# Design review: a nanobody against a bacterial PEGA domain-containing protein

The nanobody covers a patch of strands and adjoining loops on a bacterial PEGA domain-containing protein. Tyrosines, prolines and aliphatic side chains make up much of this surface.

Target sequence: MHHLHRFIFFSVAMVLAATSCSHVTFAPKSRQGLMLLAIPPSAQVYVDHRYWGTGIELERIPRLLPIGRHELLIVTPDHYPYYSTFTLKAHELLRRRPGLVRISEK

Starting nanobody: QVQLVESGGGLVQAGGSLRLSCAASGFISSFAAYGWYRQAPGKEREFVAAIIRIGSVTYYADSVKGRFTISRDNAKNTVYLQMNSLKPEDTAVYYCAVDQGKGVMRFEDFDYWGQGTQVTVSS

Modelled complex:
């Protein structure tokens, strides 16, 4: 019966996993992010020039970002565009409730 | 510093079409808005259309919806206004503008403006 010594060849995969874990040590356990609140379901949201998704996909869902300065754009057809910058500290969950303004009121 | 140069204005008969172009130079954020405004003689400058440099959302004044189309070519740093079914009341100086954005972008106060191009629609 080949028991733990056959598992030694699996150790080569663990060495590769340990090599992969070097990327984990590049990203220390600081976790910080942005959570958007009260945004229109159809809004298109961009952070750092990348599309994040719609308001319905992002509402109340924390999303991780690196420490430092970021840019937020929220665009909808029926509200004026909203642009903001923010800065994340380590382990900070920033909650943002953008004061969006409708283009037309009834 | 952003510089804006409009072109494509001119004289056209009612019912005709014109395409305005605005070439931008200098740094413009990918989150900035391009805008078109117009000012007829004796009237205040009015908003015509806006587009964000990212995404697909456009904004139009009610008076031009269905007749005018704003578009952009980010590779050329250029914004366009396609004007169809032109009316004499569309006669104005048309201005290109850029807003780098801060908070709510209400299309009332843009950061940079072009020199304007005259559009004259004869009956």
């Amino acid at each position: 019966m080949h028991h733990l010594h056959r598992f030694i060849f699996f150790s080569v995969a663990m060495v590769l996993a340990a090599t992969s874990c070097s990327h984990v040590t590049f990203a220390p356990k600081s976790r910080q992010g942005l959570m958007l609140l009260a945004i229109p379901p159809s809004a298109q949201v961009y952070v750092d020039h990348r599309y994040w998704g719609t308001g319905i996909e992002l509402e109340r869902i924390p999303r991780l970002l690196p420490i430092g300065r970021h840019e937020l754009l929220i665009v909808t057809p029926d509200h004026y565009p909203y642009y903001s910058t923010f800065t994340l500290k380590a382990h900070e969950l920033l909650r943002r409730r953008p004061g969006l303004v409708r283009i037309s009121e009834k | 510093q952003v510089q804006l140069v409009e072109s494509g204005g001119g004289l056209v008969q009612a019912g005709g079409s014109l395409r305005l172009s605005c070439a931008a130079s200098g740094f413009i954020s990918s989150f900035a808005a391009y805008g078109w405004y117009r000012q007829a003689p004796g009237k205040e400058r009015e908003f015509v259309a806006a587009i964000i440099r990212i995404g697909s959302v456009t904004y139009y004044a009610d008076s031009v919806k269905g007749r005018f189309t704003i578009s952009r070519d980010n590779a050329k740093n250029t914004v366009y206004l396609q004007m169809n079914s032109l009316k004499p009341e569309d006669t104005a100086v048309y201005y290109c503008a850029v807003d780098q954005g801060k908070g709510v972008m209400r299309f009332e106060d843009f950061d940079y403006w072009g020199q304007g191009t005259q559009v004259t629609v004869s009956s």

Residues are numbered sequentially along each chain, not by an antibody scheme. Initially, the binder's CDR1 loop lies near target Tyr46 and His49, CDR2 reaches from there to Pro77 and Pro81, and CDR3 runs along Tyr80 to Tyr83.

Every structure and outcome here reflects a computational prediction of the interface, not a laboratory measurement. Each round mutates the parent, the best design so far, and is judged against it.

## Round 1: Y59N

In CDR2, binder Tyr59 rests against target Pro77, Pro81 and Ile103 and hydrogen-bonds to the Thr76 backbone. With Y59N, predicted binding is greatly weakened relative to the parent. No reliable pose emerges, but asparagine is probably too small and polar to replace the ring. Tyrosine stays.

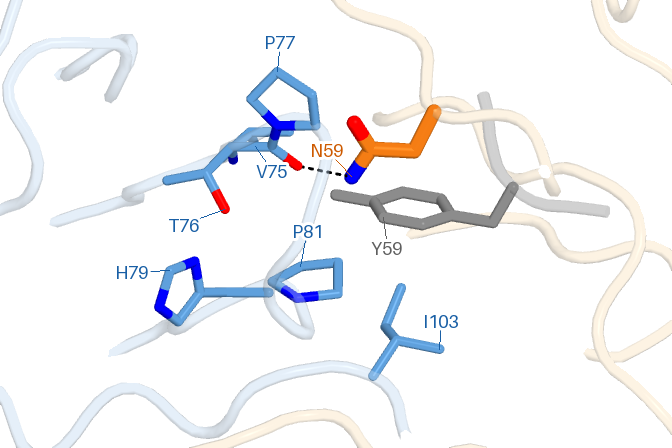
Y59N near target Thr76, Pro77, Pro81 and Ile103, with the old side chain gray, the new one orange and target residues blue. Dashes in these pictures mark polar contacts in a single prediction; some don't hold up in repeat predictions, and the text doesn't count them.

## Round 2: I54Y/G101V

Binder Ile54 in CDR2 contacts target Tyr46 and His49, while Gly101 in CDR3 grazes target Tyr83. For this binder, I54Y/G101V is predicted to hinder binding, and the pair is dropped.

The new tyrosine keeps isoleucine's partners, adds target Leu73 and hydrogen-bonds to the Asp48 and His49 backbone; the valine finds no lasting partner. The pose shifts, and binder Phe31 loses target Tyr46, His49 and Glu71. Binder Lys102 and Met105 gain target Tyr83, but the lysine also approaches target Arg69. Lost packing and charge repulsion may outweigh the gains, though neither mutation can be blamed alone.

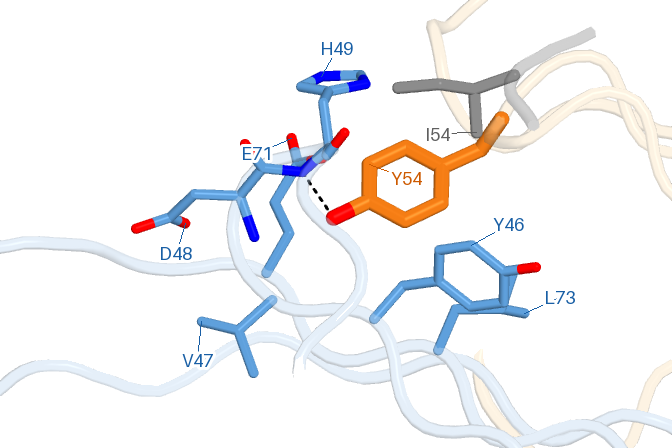
I54Y near target Tyr46, Asp48, His49 and Leu73, with the old binder laid onto the new pose.

## Round 3: G103S

Binder Gly103 in CDR3 shares a backbone-to-backbone hydrogen bond with target Tyr83. With G103S, the modelled binder appears to bind just as tightly. The bond survives, plausibly because it needs no particular side chain, and binder Arg106 picks up target Val101. The parent is kept.

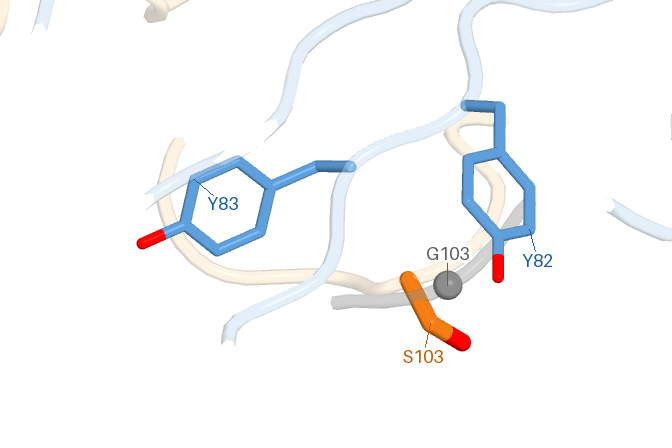
G103S beside target Tyr82 and Tyr83.

## Round 4: Y59Q

Binder Tyr59 spans target Pro77, Pro81 and Ile103 and bonds to the Thr76 backbone. Swap in Y59Q and the nanobody ends up a much weaker predicted binder, without a dependable pose. Glutamine is longer than asparagine, but its amide seems no better suited to this nonpolar patch. The mutation is discarded.

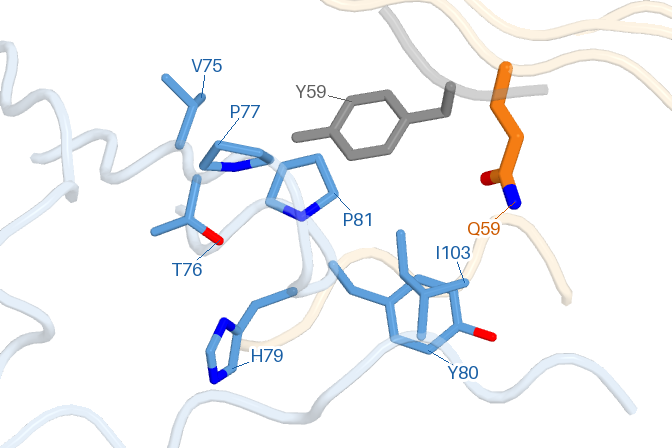
Y59Q among target Thr76, Pro77, Pro81 and Ile103.

## Round 5: F107G

Binder Phe107 in CDR3 lies against target Tyr80 and Pro81. With F107G, predicted binding goes down sharply, so phenylalanine stays. The variant cannot be placed with confidence. Aromatic rings pack well against tyrosine and proline, and glycine presumably forfeits that packing while loosening the loop.

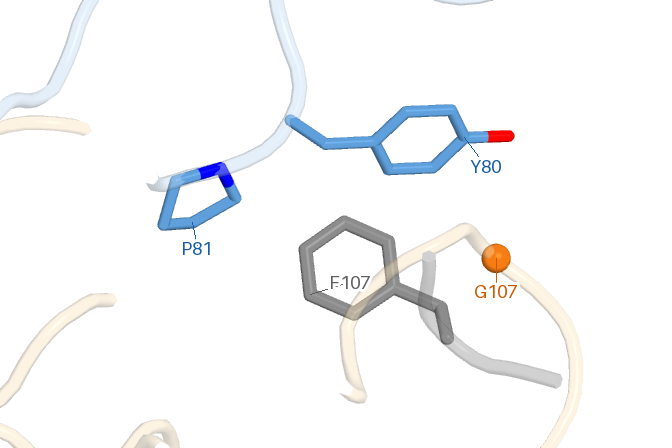
F107G next to target Tyr80 and Pro81.

## Round 6: A32I

Binder Ala32 in CDR1 has no consistent contact with the target. When A32I is modelled, the complex is stabilized, and this variant becomes the parent.

Ile32 reaches target Tyr83, and binder Ile52 and Ile54 both gain target Leu73. In exchange, binder Ser30 loses its hydrogen bond to target His49, and binder Phe31 leaves target Tyr46 and His49. The added hydrophobic packing apparently more than repays those losses.

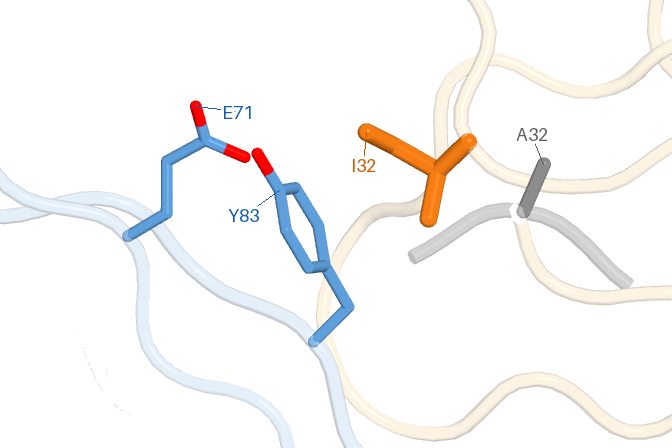
A32I near target Glu71 and Tyr83.

## Round 7: Y59K

In the new parent, binder Tyr59 contacts only target Pro81. Y59K leaves predicted binding weakened and is not kept. Lysine still touches that proline, and binder Met105 gains target Tyr83, so the contacts alone do not explain the decline. A flexible, charged chain may cover the patch less well than a ring.

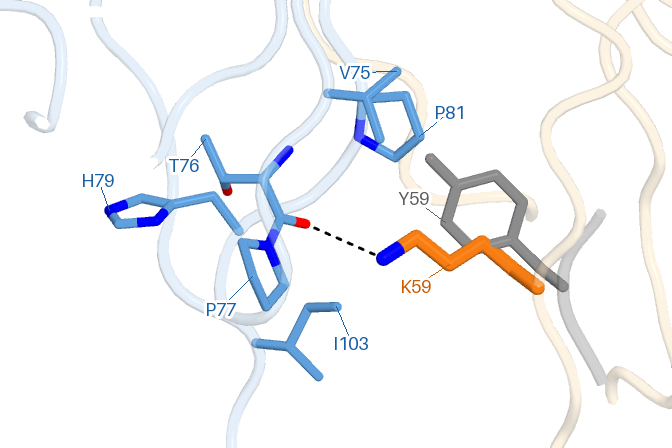
Y59K near target Pro77, Pro81 and Ile103.

## Round 8: Q100F

Binder Gln100 in CDR3 only brushes target Tyr83. For this binder, Q100F is predicted to be binding-neutral. Phenylalanine makes the same marginal contact, suggesting that its ring finds little to pack against. Glutamine remains.

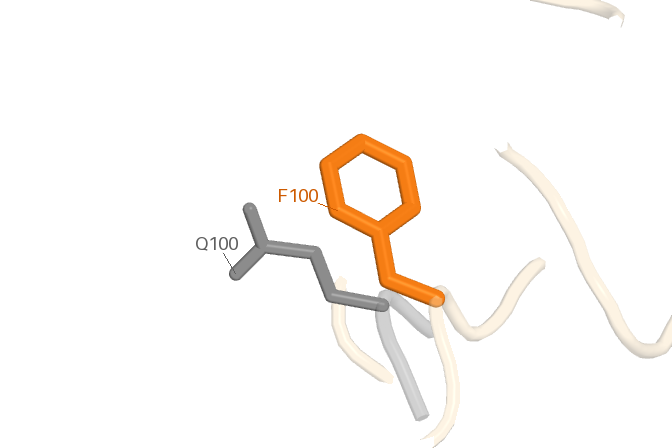
Q100F, with no target residue close enough to be drawn.

## Round 9: V57K/D109R

Binder Val57 in CDR2 sits against target Val75, whereas Asp109 in CDR3 has no regular target partner. With V57K/D109R, the modelled binder appears to bind more tightly, and both mutations carry forward.

Lys57 keeps the contact with target Val75, presumably through its hydrocarbon stem, and binder Arg109 makes no persistent contact. The contacts do not account for the gain. A more positive overall charge could matter, but neither mutation is tested alone.

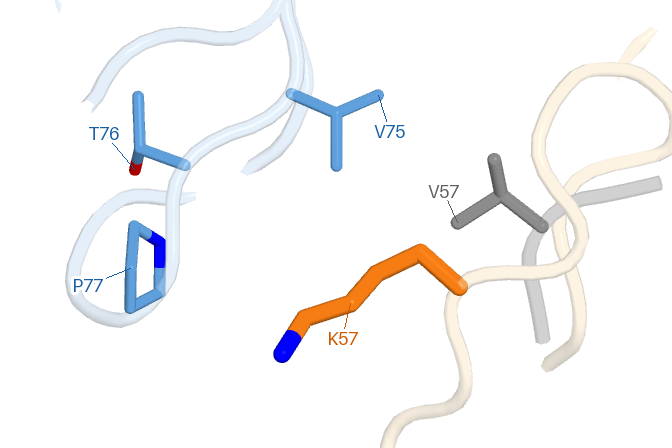
V57K beside target Val75, Thr76 and Pro77.

## Round 10: Y59S/G101F

Binder Tyr59 now meets target Pro81 and Ile103, and binder Gly101 skims target Tyr83. Swap in Y59S/G101F and the nanobody ends up a far weaker predicted binder, so the parent stands. There is no trustworthy pose to inspect. Losing the tyrosine ring is a plausible cause given earlier rounds, but G101F may contribute.

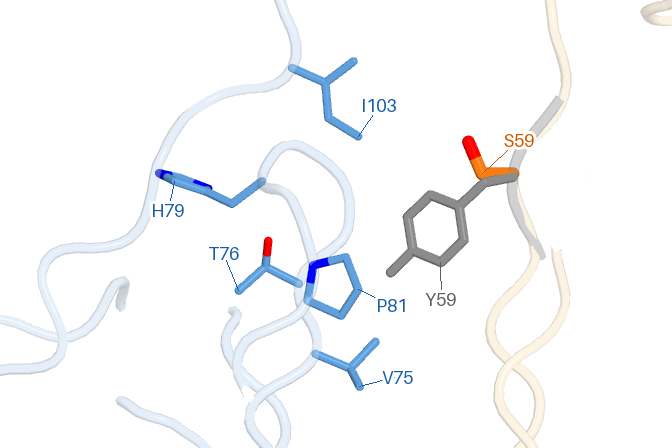
Y59S near target Pro81 and Ile103, with the variant laid onto the parent's pose.

## Round 11: G55A/Y59H

In CDR2, binder Gly55 lightly touches target Tyr46, and binder Tyr59 covers target Pro81 and Ile103. With G55A/Y59H, computed binding goes down, and neither mutation is retained.

The alanine settles against target Tyr46 and Val75, but the histidine loses Pro81 and scarcely reaches Ile103. The smaller, more polar ring may cost more than the added methyl gains, although the two effects are not separated.

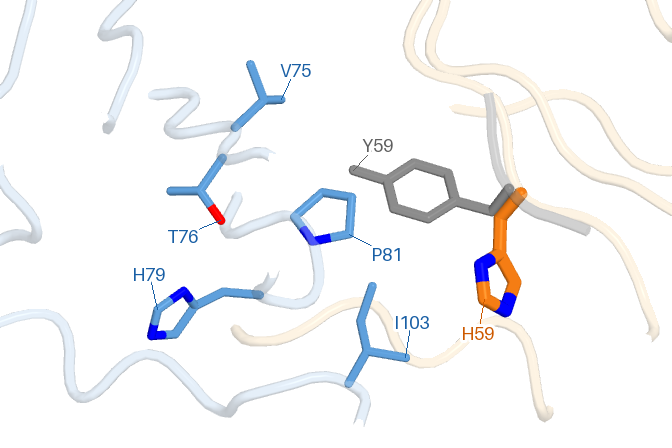
Y59H near target Val75, Pro81 and Ile103.

## Round 12: K57Y

Binder Lys57 leans on target Val75. When K57Y is modelled, the stability of the complex is essentially unaffected. Tyrosine keeps that contact and adds both packing and hydrogen bonds with target Gln44 and Tyr46. These bring no evident benefit, perhaps because the bonds merely replace ones to water. Lysine stays.

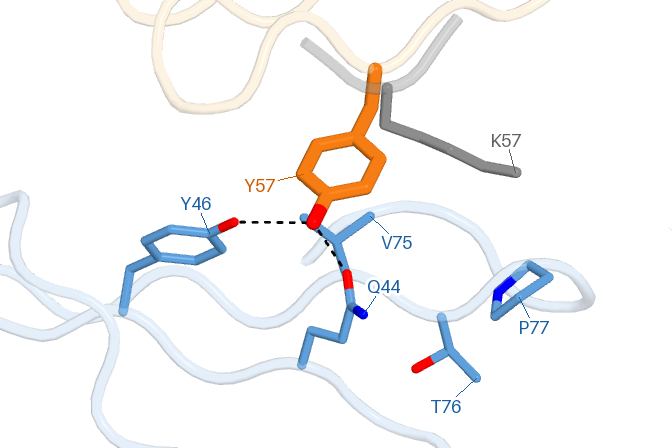
K57Y with target Gln44, Tyr46 and Val75.

## Round 13: Y59L

The ring of binder Tyr59 lies across target Pro81 and Ile103. With Y59L, predicted binding is greatly weakened relative to the parent, which is kept. Leucine holds target Pro81 but loses Ile103, while binder Met105 gains target Tyr83. Hydrophobicity alone seems insufficient without tyrosine's reach and flat shape.

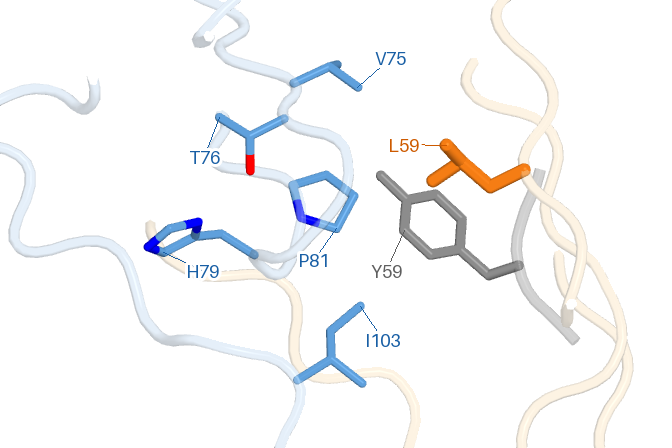
Y59L near target His79, Pro81 and Ile103.

## Round 14: G55V

Binder Gly55 makes only glancing contact with target Tyr46. For this binder, G55V is predicted to help binding, and the variant becomes the parent.

Valine packs against target Tyr46 and Leu73, while neighbouring binder Ile54 gives up target Tyr46. The branched side chain probably fills nonpolar space that glycine leaves open. Alanine also gains packing here in round 11, which hints that Y59H drives that decline.

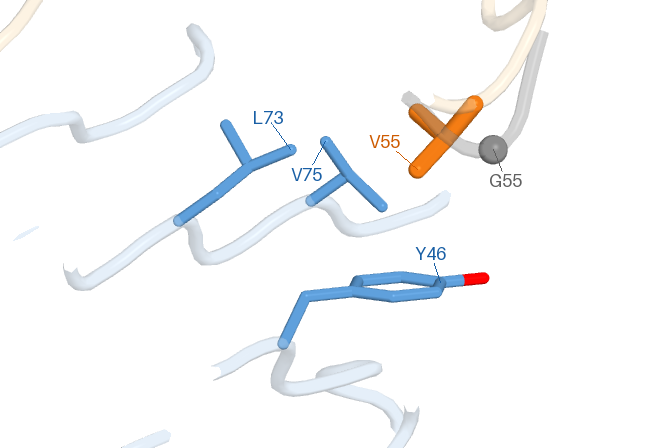
G55V beside target Tyr46, Leu73 and Val75.

## Round 15: S56G

Binder Ser56 in CDR2 has no sustained contact with the target. With S56G, the modelled binder appears to bind about as tightly as before. Glycine has no steady partner either, so the side chain likely contributes little. Serine is retained.

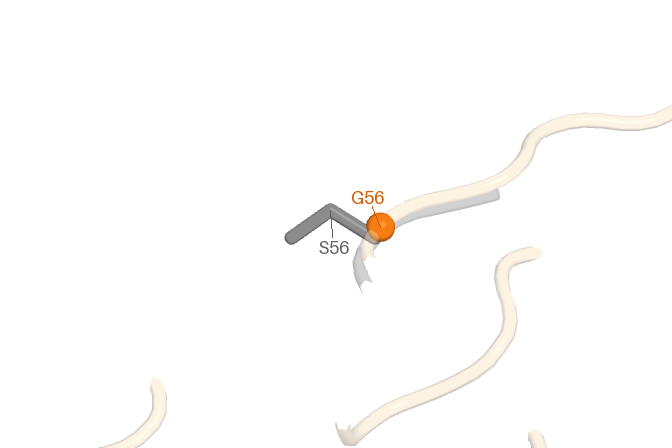
S56G, with no target residue near enough to be shown.

## Round 16: Y59L

With Val55 in the parent, binder Tyr59 still contacts target Pro81 and Ile103. Swap in Y59L and the nanobody again ends up a much weaker predicted binder. Leucine keeps only the proline contact, and a new hydrogen bond from binder Lys57 to target Gln44 does not compensate. The need for the ring appears to persist, and tyrosine stays.

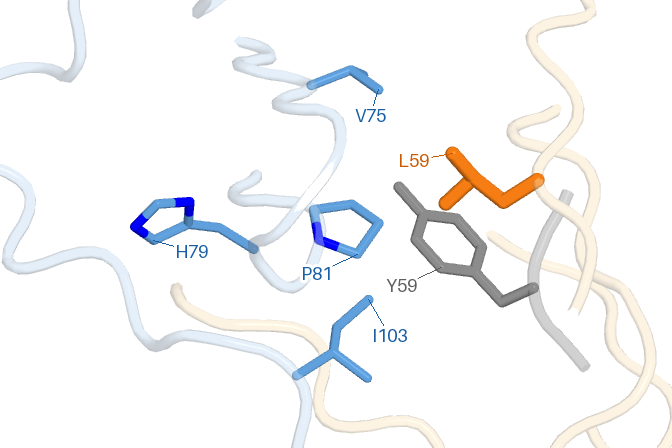
Y59L among target Val75, His79, Pro81 and Ile103.

## Round 17: K57Y

In the same parent, binder Lys57 rests on target Val75. With K57Y, predicted binding stays put, and the parent is kept. This time the tyrosine contacts target Val75 and Thr76, and binder Tyr59 regains its hydrogen bond to the target's Thr76 backbone. Why these additions bring no gain is unclear; they may simply offset whatever lysine provides.

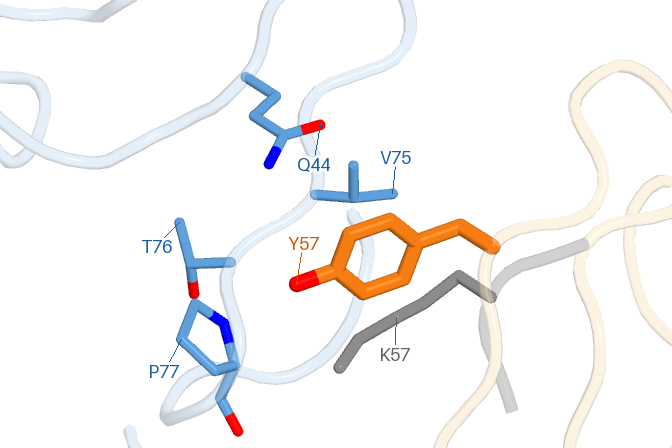
K57Y near target Gln44, Val75 and Thr76.

## The resulting design

The best design is the one from round 14, carrying A32I/G55V/V57K/D109R. It is predicted to bind far better than the starting nanobody, and its interface is modelled with confidence.

Final sequence: QVQLVESGGGLVQAGGSLRLSCAASGFISSFIAYGWYRQAPGKEREFVAAIIRIVSKTYYADSVKGRFTISRDNAKNTVYLQMNSLKPEDTAVYYCAVDQGKGVMRFERFDYWGQGTQVTVSS

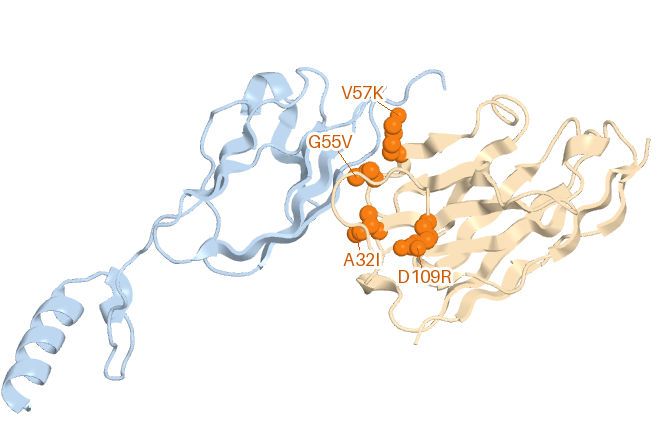
The whole final complex, with the target pale blue, the binder pale orange and side chains that differ from the start as orange spheres.

## What this target wants from a binder

The predictions favor branched hydrophobic side chains over the target's strands. Binder Ile32 covers target Tyr83, while binder Ile52, Ile54 and Val55 gather around target Leu73, with the valine also reaching target Tyr46.

Around target Pro81, they favor aromatic rings at binder Tyr59 and Phe107. Every tested replacement of Tyr59 lowers predicted binding, though phenylalanine and tryptophan remain untried. CDR3 also supplies backbone hydrogen bonds, from binder Gly103 to target Tyr83 and from binder Met105 to target Pro81, while binder Val104 and Arg106 cover target Tyr80 and Val101.

Binder Lys57 and Arg109 are favored as a pair, although tyrosine serves about as well at 57. Binder positions 56, 100 and 103 tolerate the one replacement tried at each. The predictions argue against removing either aromatic anchor, against enlarging binder positions 54 and 101 together as in I54Y/G101V, and against assuming that extra contacts mean tighter binding.